Mutating a nanobody against a Prevotellaceae antitoxin protein

The starting design is a 118-residue nanobody (VHH). Its target is a ribbon-helix-helix domain protein from Prevotellaceae, the antitoxin component of a toxin-antitoxin system, possibly represented here by a single domain.

Target sequence: MFSQEEIDNYRAAVLAAMLAKEDADGRKVMDEKEAKMVLRGFTDDELSDGMPFNTPEEMADMLLSD

Starting design: QWQLVESGGGLVQAGGSLRLSCTASGFTFSRYVTGWYRQTAGNEREWVAFIDRNDDTDYADSVKGRFTISRDNAKNTVYLQMNSLKPEDTAVYYCATLGYRGNGLHSWGQGTPVTVSS

Co-folded model of the target and the binder:
Amino acid sequence: MFSQEEIDNYRAAVLAAMLAKEDADGRKVMDEKEAKMVLRGFTDDELSDGMPFNTPEEMADMLLSD
Amino acid sequence: QWQLVESGGGLVQAGGSLRLSCTASGFTFSRYVTGWYRQTAGNEREWVAFIDRNDDTDYADSVKGRFTISRDNAKNTVYLQMNSLKPEDTAVYYCATLGYRGNGLHSWGQGTPVTVSS
């Protein structure tokens, strides 16, 4: 349903949203290396299934919460 | 509460081996990136090895070829096999899962100290 370019752009937006996340004390939740490791563990199919329903920020929340 | 408990550290001679364990309670490792980090006094914590939810691994250049991260989902445990140890590997080793939110990160616990003597 989504092109590879659309999925790639979504991945980039989700990564940016992950790097912007802060804990209750205002500290960044993770660095770029850590965020990339989390995101690479999700397939294009897993992410694209959520694209119609989740903004990049909402997807970042889902990937970072248990 | 979710907890991680590190164990397996100790004193070992250079060239020796140790296996560290990290056991989770209250959650399961299989859904998360799990990593080992180490810290020497007065320095920032540095990552050492990661294993992701697909069992793909990554290592810091300084340990690649000597350390192996693995996971046993039945025991809810992640391991770090450390071979060919060097004095510069001396540190307190901590495990963590990536992606916690709220009042902070995963509990680092006390860590497990490793001392490698020459």
């Amino acid at each position: 349903m989504f092109s590879q370019e659309e999925i790639d752009n979504y991945r980039a937006a989700v990564l940016a949203a992950m790097l912007a996340k802060e804990d209750a004390d205002g500290r960044k939740v993770m660095d770029e290396k850590e965020a990339k490791m989390v995101l690479r563990g999700f397939t294009d199919d897993e992410l694209s299934d959520g694209m119609p329903f989740n903004t990049p920020e909402e997807m970042a929340d889902m990937l970072l919460s248990d | 509460q979710w907890q991680l408990v590190e164990s397996g550290g100790g004193l070992v001679q250079a060239g020796g081996s140790l296996r560290l364990s990290c056991t989770a309670s209250g959650f399961t490792f299989s859904r998360y990136v799990t990593g080992w980090y180490r810290q020497t006094a007065g320095n920032e914590r540095e990552w050492v090895a990661f294993i992701d939810r697909n069992d793909d691994t990554d290592y810091a250049d300084s340990v690649k070829g000597r350390f192996t991260i693995s996971r046993d989902n039945a025991k809810n445990t992640v391991y770090l096999q450390m071979n060919s140890l060097k004095p510069e590997d001396t540190a307190v080793y901590y495990c963590a899962t990536l992606g916690y939110r709220g009042n902070g990160l995963h509990s680092w616990g006390q860590g497990t100290p490793v001392t490698v003597s020459s």

Every structure and binding effect described here is computed, not measured. Numbering runs sequentially along each chain, without an antibody scheme.

The binder sits against a target helix. Its Val33, Trp47, Phe50 and Leu98 together cover target Lys33, Glu34, Met37 and Val38, and its Tyr37 hydrogen-bonds to Glu34. In CDR2, Asp52, Arg53 and Asp58 form salt bridges with target Arg40, Glu46 and Lys33, respectively, while Arg53 and Asn54 hydrogen-bond to the backbone of target Gly41. Binder Trp2 and Tyr32 rest against the target's last residue, Asp66.

Step 1. With N103S, the binder is predicted to grip the target about as well as before. Asn103 in CDR3 has no lasting contact, and serine only grazes target Asp23. Exchanging small polar residues at the edge of the site seems to matter little, and the starting design remains the baseline.

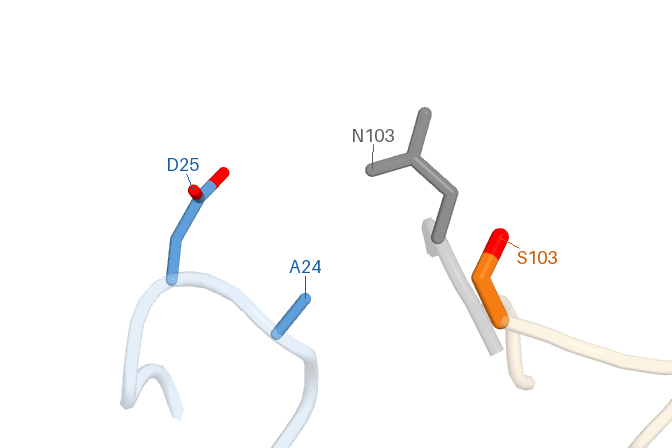
N103S near target Ala24 and Asp25, with the old side chain in gray, the new one in orange and target residues in blue. These views use one predicted model apiece and draw its polar contacts as dashes; the text counts only contacts that most of the models share.

Step 2. Under V33N, N54E and G99I, the computed affinity moves downward. In the baseline, Val33 lies against target Met37 and Val38, Asn54 bonds to the Gly41 backbone, and Gly99 brushes Leu64 and Ser65. The variant cannot be placed reliably. A polar amide on a nonpolar patch could hurt, as could an acid near target Glu46, but no single mutation can be blamed. All three are dropped.

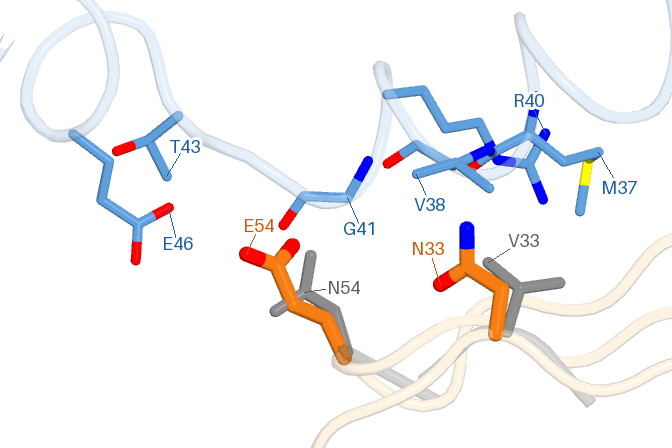
V33N and N54E, laid onto the baseline pose, with target Met37, Val38, Gly41 and Glu46.

Step 3. In this binder, F27Y, V33I and D52F together reduce predicted binding. Phe27 has no stable contact, but the other two mutations add bulk at the target helix, and phenylalanine cannot keep the salt bridge from Asp52 to target Arg40. Crowding is plausible, though there is no dependable pose to check it against. The baseline stands.

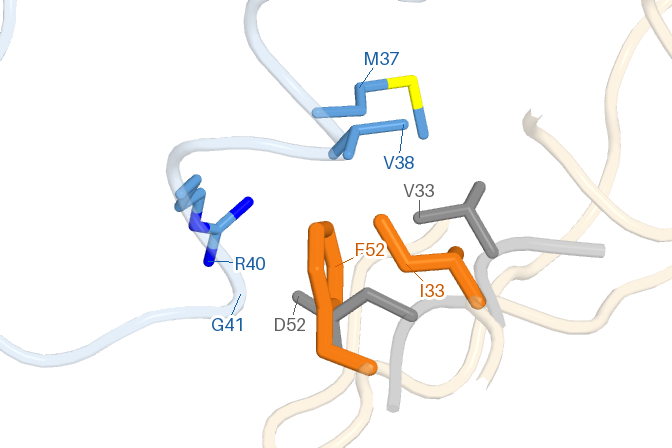
D52F and V33I with target Met37, Val38, Arg40 and Gly41.

Step 4. Within the binder, the D52W, R101K and N103G changes decrease its modelled affinity for the target. Neither Arg101 nor Asn103 steadily touches the target, so suspicion falls on the large ring replacing Asp52 beside target Arg40. That remains an inference, since the mutations come together and the variant's placement is uncertain. None is kept.

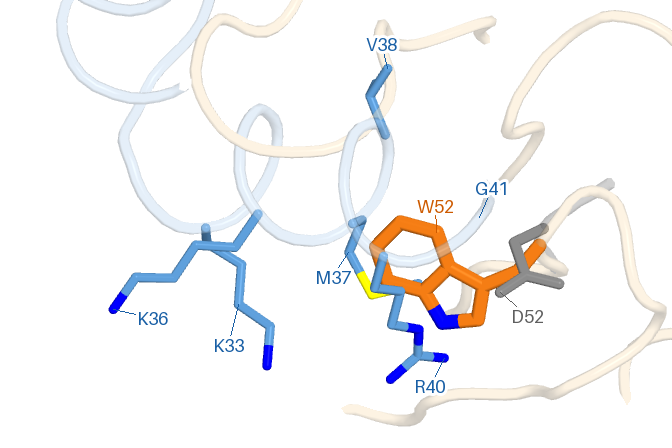
D52W, laid onto the baseline pose, with target Met37, Arg40 and Gly41.

Step 5. Once D52N is in the sequence, affinity is expected to be higher. Position 52 gives up its salt bridge with target Arg40 and instead rests on Met37 and hydrogen-bonds to its backbone. Binder Asp56 takes over Arg40 and Asn54 settles against Gly41, while Asp58 loses its hold on target Lys33 and Met37. Unlike a carboxylate, an amide can donate a hydrogen bond to a backbone carbonyl, so the likely benefit is a new anchor with Arg40 still paired. D52N enters the baseline.

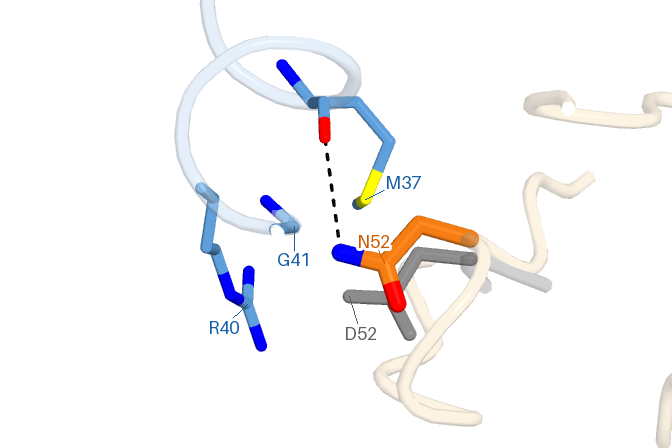
D52N with target Met37, Arg40 and Gly41.

Step 6. With R53T, the binder is predicted to grip the target less well. Arg53 bonds to the backbone of target Gly41, lies along Gly41 and Phe42, and pairs with Glu46. Threonine is short and neutral and presumably cannot cover these roles. No reliable pose emerges, and Arg53 stays.

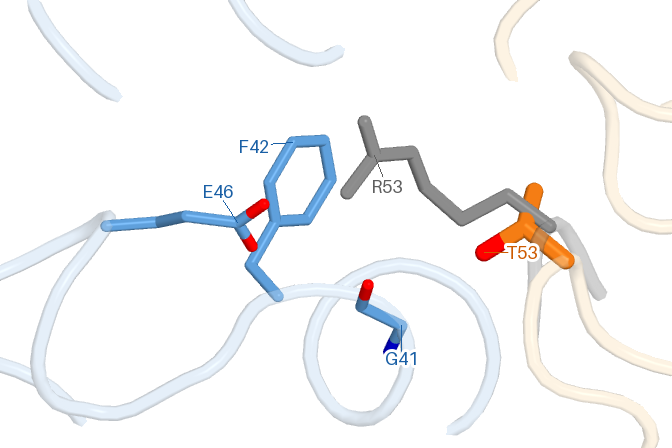
R53T with target Gly41, Phe42 and Glu46.

Step 7. Under N54R, the predicted affinity moves upward. The hydrogen bond to the target's Gly41 backbone goes, but arginine still lies against Gly41 and now reaches Thr43. The longer side chain may cover more surface, and its positive charge may suit this acidic target, although it forms no salt bridge. N54R is carried forward.

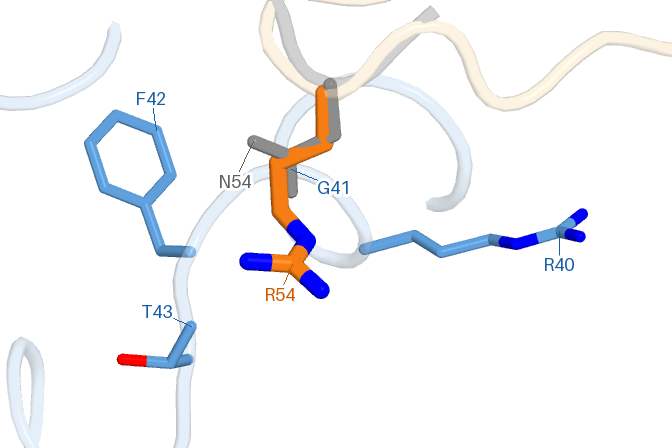
N54R with target Arg40, Gly41, Phe42 and Thr43.

Step 8. In this binder, H106N reduces computed binding. In the baseline, His106 of CDR3 hydrogen-bonds to target Glu34, whereas asparagine only skims target Arg27. The shorter side chain probably cannot hold the same bond, and a contact gained between binder Trp2 and target Asp66 does not compensate. His106 is retained.

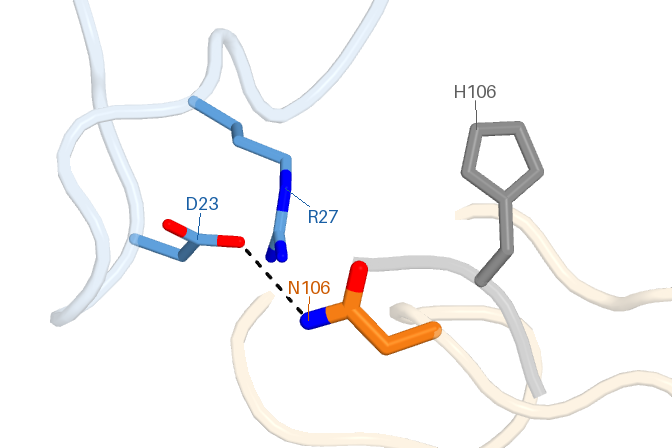
H106N with target Asp23 and Arg27, the old binder laid onto the new pose.

Step 9. Within the binder, the N52S change decreases its predicted affinity. Serine still touches target Met37 but lacks the hydrogen bond to its backbone. This suggests that the reach of the Asn52 amide matters, and that being small and neutral is not enough. Asn52 stays.

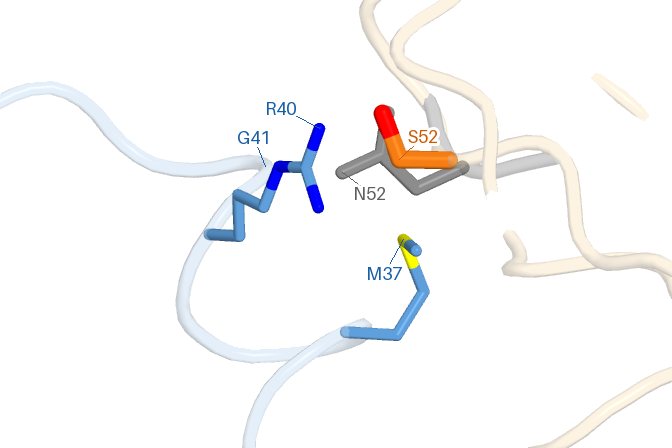
N52S with target Met37, Arg40 and Gly41.

Step 10. Once F50Y is in the sequence, affinity is expected to be lower. Tyrosine covers target Lys33, Glu34 and Met37 as phenylalanine does, and even adds a hydrogen bond to Glu34, so the contacts do not explain the loss. Stripping water from the hydroxyl may cost more than the bond returns. The baseline keeps Phe50.

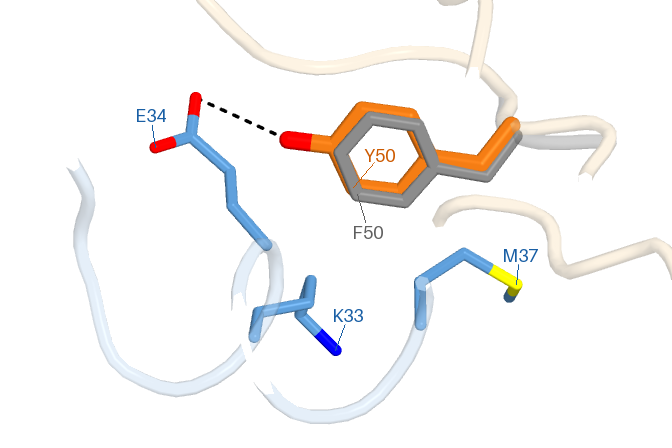
F50Y with target Lys33, Glu34 and Met37.

Step 11. With R53Y, the binder's modelled grip on the target is far worse. The variant has no trustworthy placement, and tyrosine cannot reproduce the salt bridge to target Glu46. Since a small and a large neutral residue both lose, the site by target Gly41 and Phe42 seems to favor arginine's charge and flexible reach. The mutation is dropped.

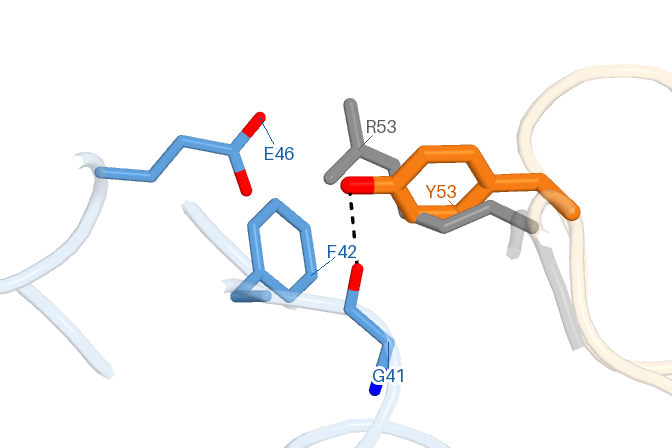
R53Y with target Gly41, Phe42 and Glu46.

Step 12. Under G99I, the computed affinity moves upward. Gly99 in CDR3 only brushes target Leu64, and isoleucine does little more, grazing Leu64 and Asp66. Nearby, binder Tyr32 gains a hydrogen bond to the backbone of target Ser65. The benefit may be indirect, with a branched residue steadying a loop that glycine leaves flexible. G99I joins the baseline, although it is part of the losing set in step 2, a reminder that a group's outcome need not apply to each member.

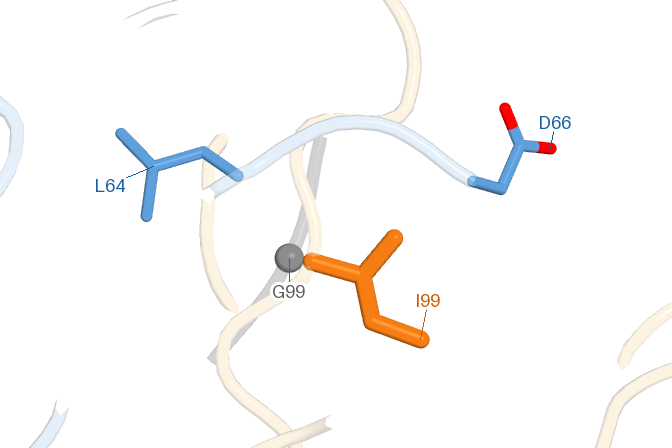
G99I with target Leu64 and Asp66.

Step 13. In this binder, I99P sharply reduces predicted binding. Proline itself sits more closely on target Leu64, but its neighbors lose contacts. Binder Tyr100 gives up its backbone-to-backbone hydrogen bond with Leu64, Tyr32 its bond to Ser65, and Leu105 its packing against Met30. Proline's ring probably forces CDR3 into an unsuitable shape. Ile99 stays.

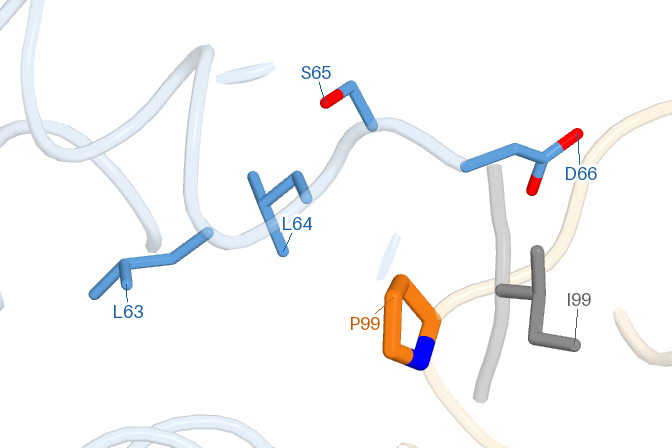
I99P with target Leu63, Leu64, Ser65 and Asp66.

Step 14. Within the binder, the D58E change does not appreciably alter modelled affinity. Asp58 is by now only lightly touching target Met37, while the longer glutamate lies against it and forms a salt bridge with Arg40. Because binder Asp56 already pairs with that arginine, another acid may add little. The baseline is unchanged.

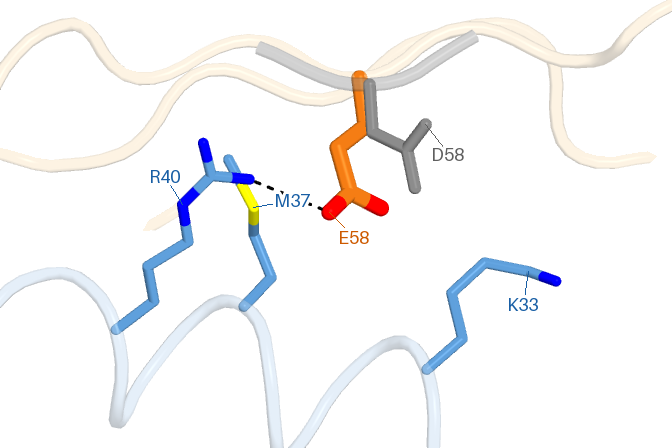
D58E with target Lys33, Met37 and Arg40.

Step 15. Once R31S is in the sequence, affinity is expected to be about the same. Arg31 in CDR1 hydrogen-bonds to the backbone of target Asp66, and serine makes no lasting contact. A bond between a flexible side chain and a chain terminus is perhaps worth little. The baseline keeps Arg31.

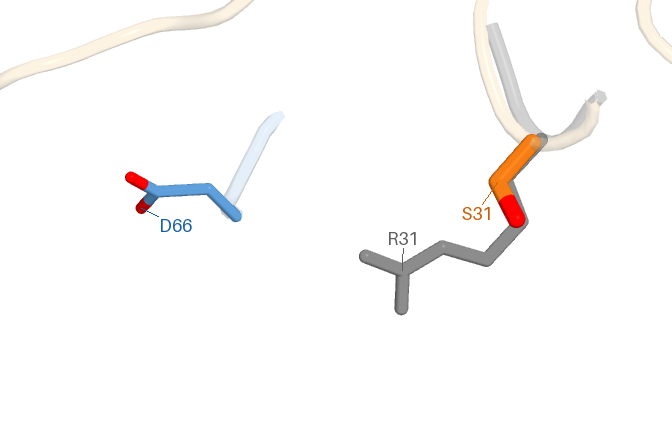
R31S with target Asp66.

Step 16. With F50W, the binder is predicted to grip the target less well. Tryptophan meets the same target residues, Lys33, Glu34 and Met37. Elsewhere, binder Tyr32 gains contact with Ser65 and Arg31 loses its bond to Asp66, which hardly accounts for the result. As tyrosine also loses here, the space against the helix may best fit a plain phenyl ring. Phe50 stays.

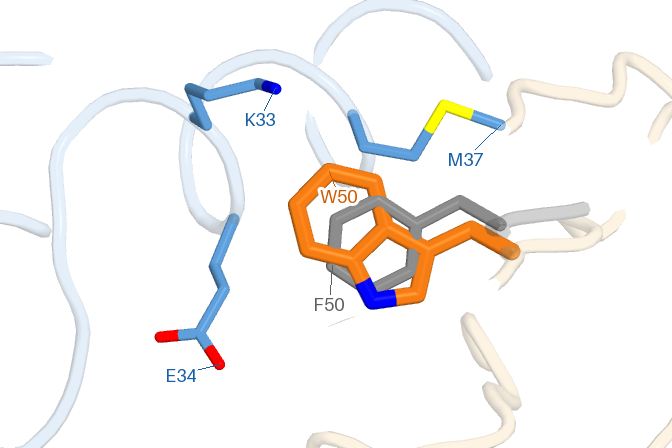
F50W with target Lys33, Glu34 and Met37.

Step 17. Under F29I, G102D and N103G, the predicted affinity moves upward. Binder positions 29 and 102 have no stable target contact before or after, and Gly103 only skims target Asp23 and Ala24. Binder Leu98, however, regains its packing against target Val38. A change in loop shape could be responsible, but the credit cannot be assigned to any one mutation. All three enter the baseline.

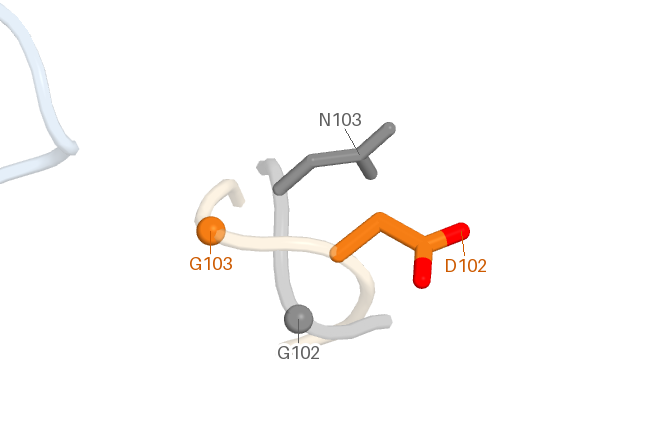
N103G and G102D, with no target residue close enough to be drawn.

Step 18. In this binder, D56Y greatly reduces computed binding. Asp56 lies against target Arg40 and has been its charged partner since step 5. Tyrosine removes the charge and adds bulk, and the variant cannot be positioned with confidence. Leaving Arg40 unpaired is a likely cause. Asp56 is retained.

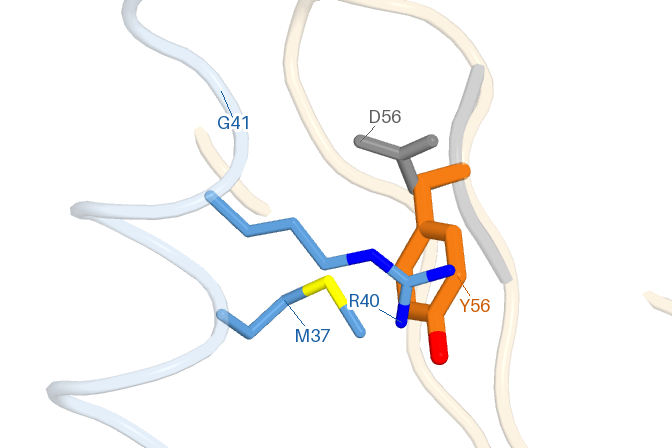
D56Y, laid onto the baseline pose, with target Met37, Arg40 and Gly41.

Step 19. Within the binder, the R31G, R54K and I99F changes strongly decrease its predicted affinity. Gly31 loses arginine's light touch on target Ser65 and Asp66. Lys54 keeps contact with Gly41 and trades Thr43 for a salt bridge with Glu46, while Phe99 grazes Leu64 much as isoleucine does. These modest differences do not explain so large a drop, and the mutations cannot be separated. The set is discarded.

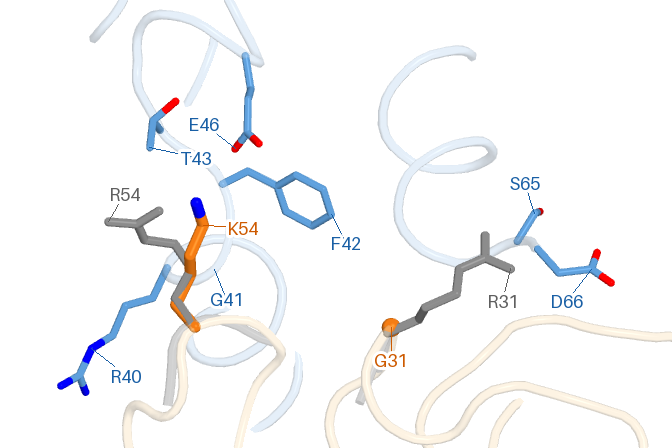
R54K and R31G with target Gly41, Thr43, Glu46, Ser65 and Asp66.

The best design is the baseline from step 17, carrying F29I, D52N, N54R, G99I, G102D and N103G. It is predicted to bind far better than the start, with moderate confidence in the modelled interface.

Final design: QWQLVESGGGLVQAGGSLRLSCTASGFTISRYVTGWYRQTAGNEREWVAFINRRDDTDYADSVKGRFTISRDNAKNTVYLQMNSLKPEDTAVYYCATLIYRDGGLHSWGQGTPVTVSS

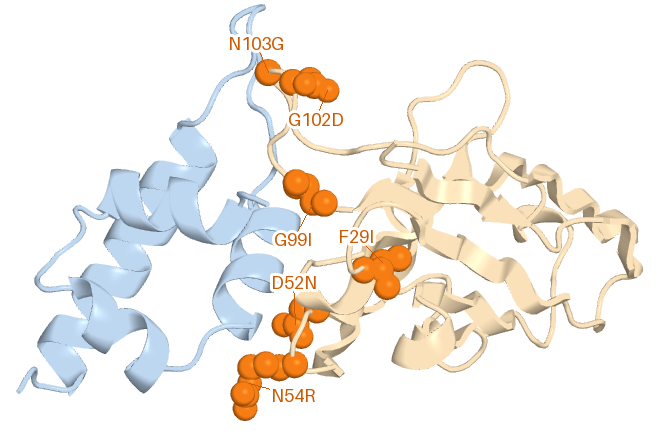
The whole final complex, with the target in pale blue, the binder in pale orange and side chains that differ from the start as orange spheres.

The predictions favor a binder that covers the target helix from Lys33 to Val38 with closely fitting nonpolar side chains, here Val33, Trp47, Phe50 and Leu98, while its Tyr37 and His106 hydrogen-bond to target Glu34. In CDR2 they favor an amide at 52 for the Met37 backbone, arginine at 53 for Gly41, Phe42 and Glu46, arginine at 54 extending to Thr43, and an acid at 56 for Arg40. In CDR3, isoleucine at 99 does better than glycine or proline, apparently by supporting a loop in which Tyr100 meets target Val29 and Leu64 and Leu105 meets Val29 and Met30. Binder Ile29, Asp102 and Gly103 are supported only as a set.

The same predictions argue against larger rings at binder position 50, shorter side chains at 52 and 106, loss of charge at 53 or 56, and proline at 99. Aromatics at 52 are also suspect, though seen only in combinations. An added hydrogen bond or salt bridge does not by itself raise predicted affinity, particularly where the target residue already has a partner.